The starting design was a 115-residue nanobody modelled against the strands and adjoining loops of a SiaC family regulatory phosphoprotein domain-containing protein from Bacteroidota.

Target: MSIEIIQPGSNNIPRITYDQDEDVLSITGRSIAERPEIIYAPLEEWIRAHLNRFTALRLVIFLEYINSGSSKALRDVLRMISGYRAPRYRIRITWLYEEDDEAMHELGEHYRDAAGVNMDVQMVL

Starting design: QLQLVESGGGLVQAGGSMRLSCAASRNIEFLIVGWHRQAPGKQRELVAKIGIKRIKYADSVKGRFTISRDNTKNTVYLQMNSLKVEDTAVYYCAALDPVSAEKYWGQGTQVTVSS

Predicted structure:
């Protein structure tokens, strides 16, 4: 029963955590860092190691805002994940957006299309 | 586990004001938190919720009620102004953890608006 903090988060840096009990990797908050590679390169390495060892991943993304540089970095992470072939891999990705947040809704749809990844785009109820 | 405890309810005359508080047992910064109410004989309905970016109000309370939160105190507030008899209900604090999809409810606090 533990939560691994991959990125503790701040006003401009998303919080990235892995909950071992729920088996959920989450990205939350605001992703507007000037150099997003400092955030997303370690995340990519973490995901590769996790999938190579456990062949399963539940990823939840719930962002208030994301800038263009971070947007590209996140898309590249999602594209990397899409390269892990079924059937031995069990990957669930959920993009959450708040009611009436059309910008984040449309962005989630865009990532799903552009990264070619099987991702659920869901409104938070 | 998350525990929610409401306070601040009571009796108030129509046109008056009241502030409800909801103390949470842990940090609420990334939760969707809010207030629902249930009047006698009616279904529980959303009053207001506040997420990481968005605030939503029921149409019946817009302009009269204000939801806010203080993450340093793990507390959610509902300021209710220009109260009407129709606002009489048990008010419930609620929280949703969007990562786990778990929902949590407080015990409720009675608000009674007399004419």
């Amino acid at each position: 029963m533990s939560i691994e903090i991959i990125q503790p988060g701040s006003n401009n840096i998303p919080r990235i955590t892995y909950d071992q009990d729920e088996d959920v990797l989450s990205i939350t908050g605001r992703s507007i860092a000037e150099r997003p590679e400092i955030i997303y390169a370690p995340l990519e390495e973490w995901i590769r190691a996790h999938l190579n060892r456990f062949t399963a991943l539940r990823l939840v993304i719930f962002l208030e805002y994301i800038n263009s540089g971070s947007s590209k970095a996140l898309r590249d992470v999602l594209r990397m994940i899409s390269g892990y072939r079924a059937p031995r891999y069990r990957i669930r990705i959920t993009w959450l957006y708040e009611e009436d947040d059309e910008a984040m809704h449309e962005l989630g749809e865009h990532y799903r299309d552009a990264a070619g990844v099987n991702m659920d785009v869901q409104m938070v109820l | 586990q998350l525990q929610l405890v409401e306070s601040g309810g009571g009796l108030v005359q129509a046109g008056g004001s009241m502030r409800l508080s909801c103390a949470a047992s842990r940090n609420i910064e990334f939760l969707i938190v809010g207030w629902h109410r249930q009047a006698p004989g009616k279904q529980r309905e959303l009053v207001a919720k506040i997420g990481i970016k968005r605030i939503k109000y029921a149409d019946s309370v817009k302009g009269r009620f204000t939801i806010s939160r203080d993450n340093t105190k793990n507390t959610v507030y509902l300021q209710m102004n220009s109260l009407k008899v129709e606002d009489t209900a048990v008010y419930y604090c609620a929280a949703l953890d969007p990562v786990s999809a778990e929902k949590y409810w407080g015990q409720g606090t009675q608000v009674t608006v007399s004419s």

Numbering runs sequentially along each chain, not by an antibody scheme. Binder I32 (CDR1), I52 (CDR2) and P98 (CDR3) gathered around target F62, while binder K49, K53, R54 and K56 formed salt bridges with target E99 or D101. All structures and outcomes here are computed predictions, untested by experiment.

The first mutant carried V99->K, replacing a CDR3 valine that lay against target V24 and S26. Once it was introduced, the nanobody became a far tighter binder in the prediction. K99 kept the contact with target S26, and the pose shifted, bringing binder I32, A94 and L96 onto the target's terminal L125. That added nonpolar contact may explain the gain. This mutant became the running best.

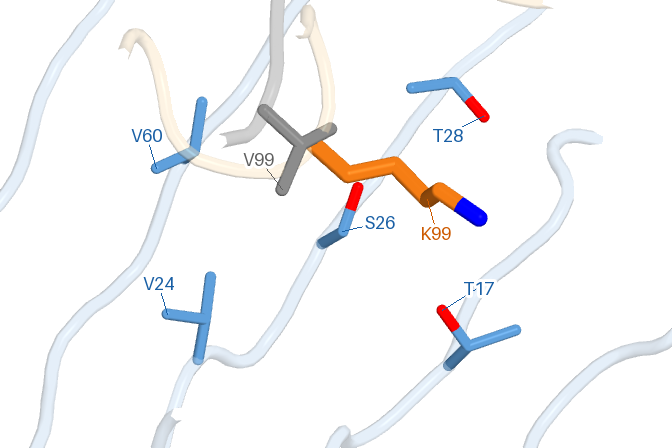
V99->K, with the old side chain gray, the new one orange, and target T17, V24, S26, T28 and V60 blue. Here and below, any dashes link polar atoms that lie close in one sampled model; the discussion ignores those that don't recur across predictions.

Next door, S100->T changed a residue whose backbone hydrogen-bonded to target R58. This variant probably bound more strongly, according to the model, and was carried forward. The backbone bond remained and binder H36 reached target L125; the branched threonine may have steadied the loop.

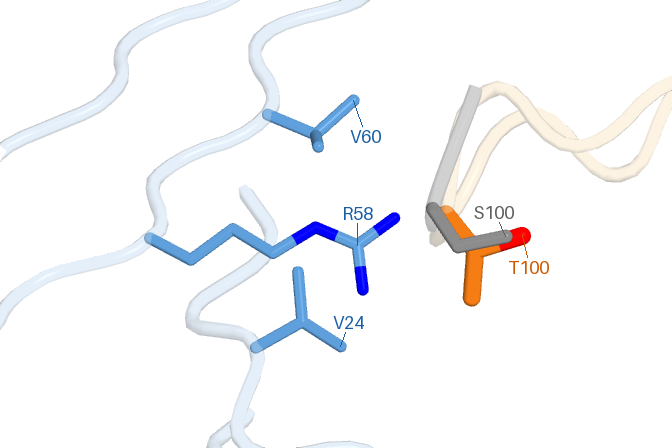
S100->T beside target V24, R58 and V60.

I52->L/L96->F altered two nonpolar positions. Binder I52 had touched target F62 and E64, with a backbone bond to E98, and binder L96 had touched target V124 and L125. The variant was predicted to lose much of its affinity and was dropped. L52 retained only target F62. F96 reached the target's own L96, but binder A101 lost that contact. The pair may have fitted poorly among these neighbours, though neither mutation can be blamed alone.

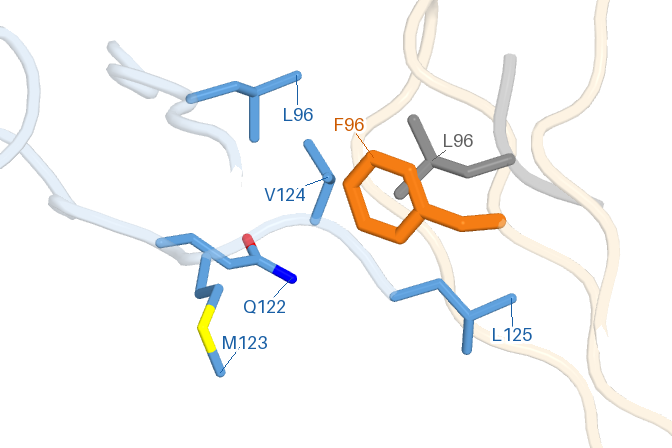
L96->F with target L96 and Q122 to L125.

I52->L/K53->S/L96->F/P98->L repeated that pair with two additions. Binder K53 had contacted target E64, Y65 and E98 and formed a salt bridge with D101; binder P98 had rested on target F62. Applied to the running best, the set disfavored predicted binding and was not kept. S53 hydrogen-bonded to target E64, and L98 spanned target F62 and L96. The pose shifted and binder H36 and K49 lost interactions with target L125, perhaps outweighing the new contacts.

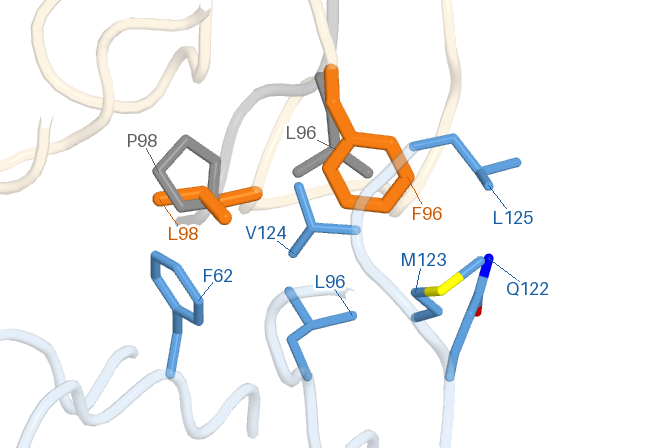
L96->F/P98->L with target F62, L96 and Q122 to L125.

In K49->R/G51->E/R54->Y/P98->E, the old K49 had engaged target E99 and L125, G51 and R54 had grazed target E98 and D100 respectively, and P98 had met target F62. Taken together, the mutations appeared to disfavor modelled binding strongly, and were discarded. The mutant could not be placed reliably, so no contacts explain the loss. New carboxylates near an aromatic ring and an acidic loop are a plausible cause.

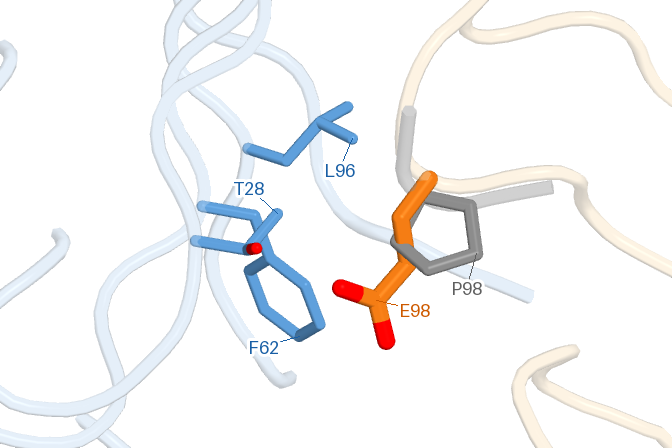
P98->E, laid onto the earlier design's pose, with target T28, F62 and L96.

G51->V/L96->F/P98->L/A101->V enlarged four binder residues. On the target, G51 had brushed E98, binder L96 had touched V124 and L125, P98 had met F62, and A101 had contacted V60 and L96. The short version of the prediction: likely better binding, and a new running best. V51 and L98 lay on target F62, F96 added target L96 to its contacts, and V101 met target T94. Fuller coverage of this largely nonpolar surface probably helped. Since F96 and L98 had also appeared in a weaker mutant, the combination seemed to matter.

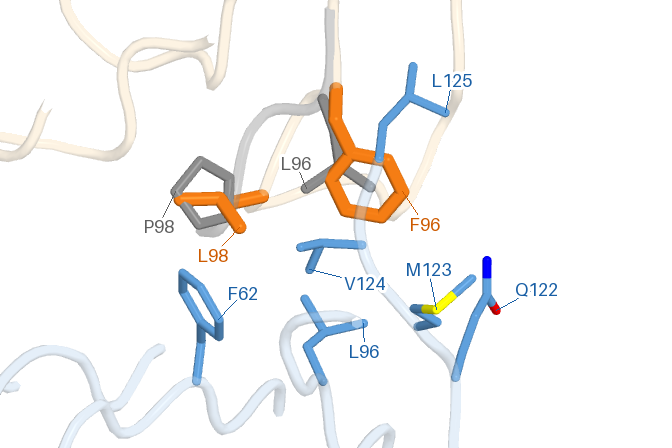
L96->F/P98->L beside target F62, L96 and Q122 to L125.

V51->A then trimmed one of the side chains on target F62. With it introduced, the nanobody was predicted to be neither tighter nor weaker, and valine stayed. Alanine still reached the ring, suggesting that a methyl group sufficed.

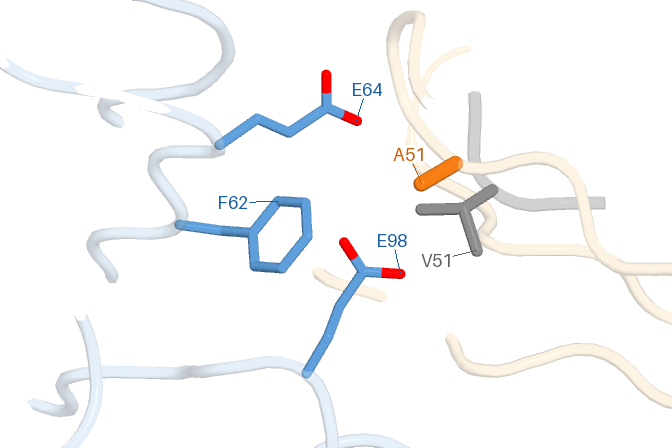
V51->A with target F62, E64 and E98.

F30->G/K53->D changed two binder residues that by now had no lasting contact with the target. The variant probably bound more strongly, as modelled, and both mutations were kept. Neither new residue engaged the target consistently, so the contacts leave the gain unexplained.

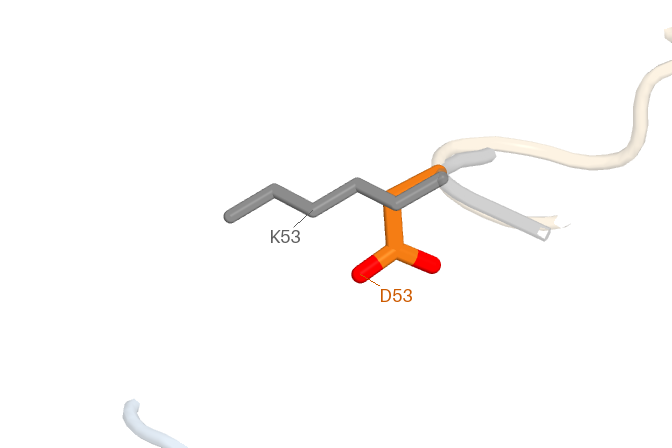
K53->D, with no target residue close enough to draw.

I52->L returned alone, at a position resting on target F62. The variant was expected to keep about the affinity of the running best, and was not adopted. Leucine made the same contact, so the branching pattern apparently mattered little in this background.

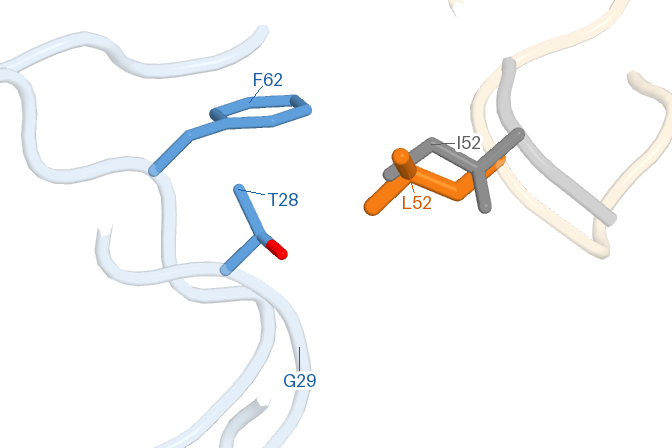
I52->L with target T28, G29 and F62.

I32->E/K49->R/L98->Q/V101->P spanned all three CDRs. Binder I32 had touched target F62 and V124, K49 had bonded to target E98 and L125, L98 had met target F62, and V101 had covered target V60 and T94. Applied to the running best, the set strongly disfavored computed binding and was dropped. E32 and Q98 both left target F62, and P101 only skimmed target R92, whereas R49 preserved the lysine's bonds. Losing nonpolar cover on the strands was the likely cost.

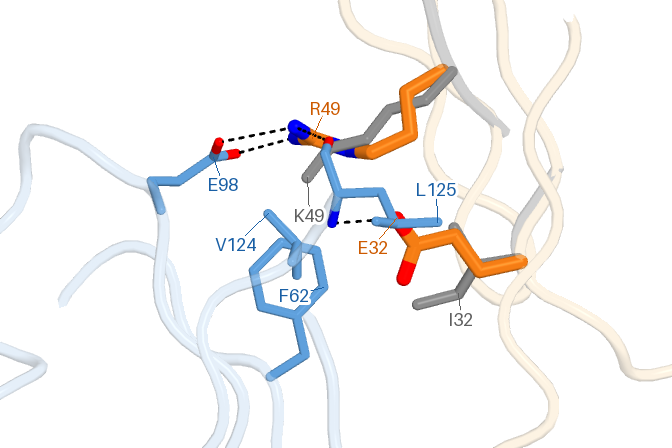
K49->R/I32->E, with the old binder laid onto the new pose, beside target F62, E98, V124 and L125.

K103->A shortened a CDR3 lysine lying against target L125. Taken on its own, it appeared binding-neutral in the model, and lysine stayed. Alanine still touched that leucine, suggesting the charge was dispensable.

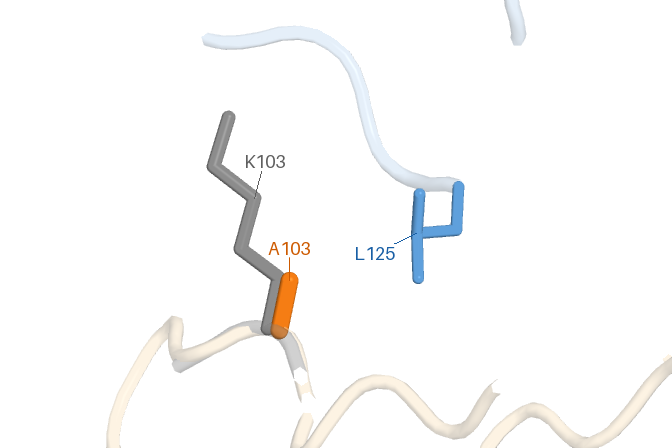
K103->A beside target L125.

G30->F/K103->A paired that mutation with restoring phenylalanine where glycine had made no persistent contact. In short, the prediction was likely no change, and the running best stood. F30 found no regular partner and A103 only grazed target L125. This suggests that the earlier gain from F30->G/K53->D owed more to D53.

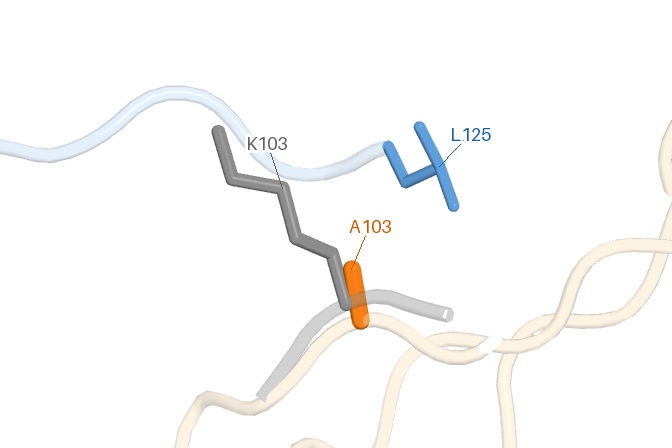
K103->A in the double mutant, with target L125.

Next came R54->N/K99->G/T100->E/K103->M. Binder R54 had formed salt bridges with target E64 and E98, and K99 by now paired with target D19 while lying along V24. T100 had skirted target E22 and R58, and K103 had touched target L125. Once these mutations were introduced, the nanobody became a far weaker predicted binder, and none was kept. The salt bridges at both positions vanished, although G99 retained a backbone bond to target R58, and E100 sat near the like charge of target E22. Lost attraction and added repulsion probably both contributed.

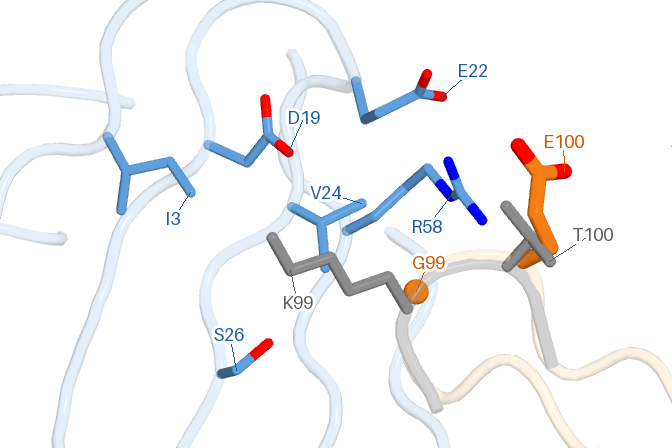
K99->G/T100->E with target D19, E22, V24 and R58 among the residues drawn.

I32->V removed one carbon from the side chain touching target F62 and V124. By the prediction, this variant probably bound about as strongly, and isoleucine remained. Valine kept only target V124; other binder residues may have covered F62 well enough.

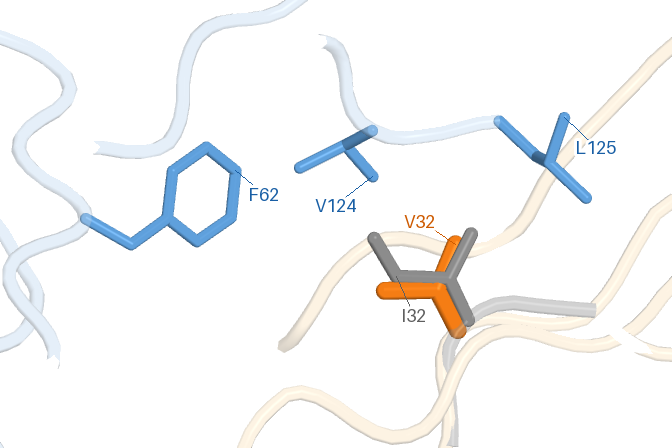
I32->V with target F62, V124 and L125.

F96->L/K99->S replaced the ring on target L96, V124 and L125 and the lysine on target D19 and V24. The variant was predicted to lose a great deal of affinity and was set aside. The new leucine no longer reached target L96, and serine held only the backbone bond to target R58. Either loss could have been responsible.

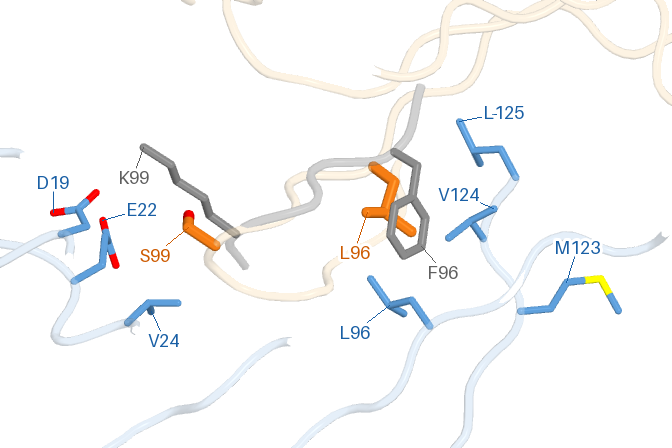
F96->L/K99->S with target D19, E22, V24, L96 and M123 to L125.

L31->F altered a CDR1 residue without a consistent target partner. Applied to the running best, it was computed to be binding-neutral and was not retained. The ring also made no lasting contact, which probably explains the indifference.

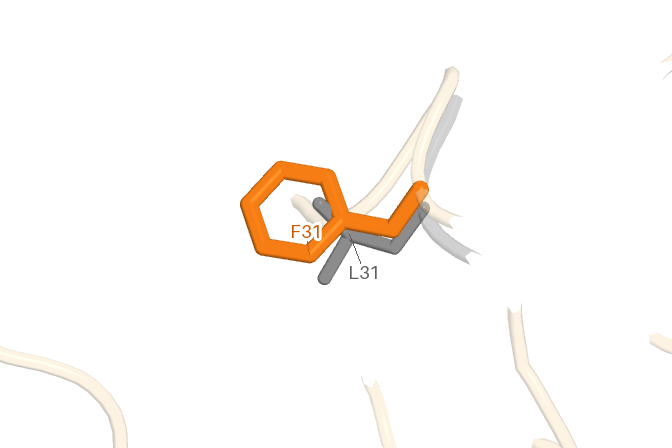
L31->F, with no target residue near enough to show.

K99->H changed only the lysine that engaged target D19, V24 and R58. Taken on its own, it appeared to disfavor predicted binding, so lysine stayed. Histidine touched and hydrogen-bonded to target D19 but lost the salt bridge and the other contacts. Being shorter and mostly uncharged, it probably could not replace both lysine's charge and its aliphatic stem.

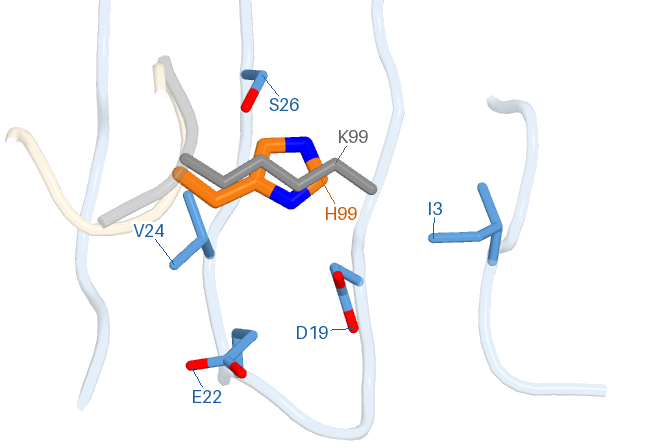
K99->H with target I3, D19, E22, V24 and S26.

The overall best carried F30->G/G51->V/K53->D/L96->F/P98->L/V99->K/S100->T/A101->V. It was predicted to bind far better than the start, with a confidently modelled interface.

Final design: QLQLVESGGGLVQAGGSMRLSCAASRNIEGLIVGWHRQAPGKQRELVAKIVIDRIKYADSVKGRFTISRDNTKNTVYLQMNSLKVEDTAVYYCAAFDLKTVEKYWGQGTQVTVSS

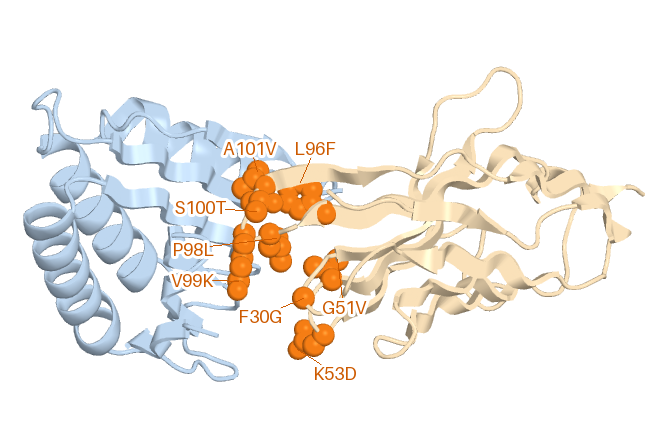
The final complex, with the target pale blue, the binder pale orange and side chains differing from the start as orange spheres.

The predictions favor a nonpolar centre with matched charges around it. Aliphatic binder residues at 32, 51, 52 and 98 covered target F62, binder F96 spanned target L96, V124 and L125, and binder V101 sat on target V60 and T94. The best-supported single choice is binder K99, facing target D19 and V24, with threonine preferred to serine beside it at 100. Basic binder residues at 49, 54 and 56 complemented target E64, E98 and D100, although position 53 accepted aspartate. Modest nonpolar swaps at binder 31, 32, 51 and 52 were tolerated, as was alanine at 103. The predictions argue against replacing K99 and, on the evidence of combined mutations only, against polar residues facing target F62, proline at binder 101, and an acid beside target E22.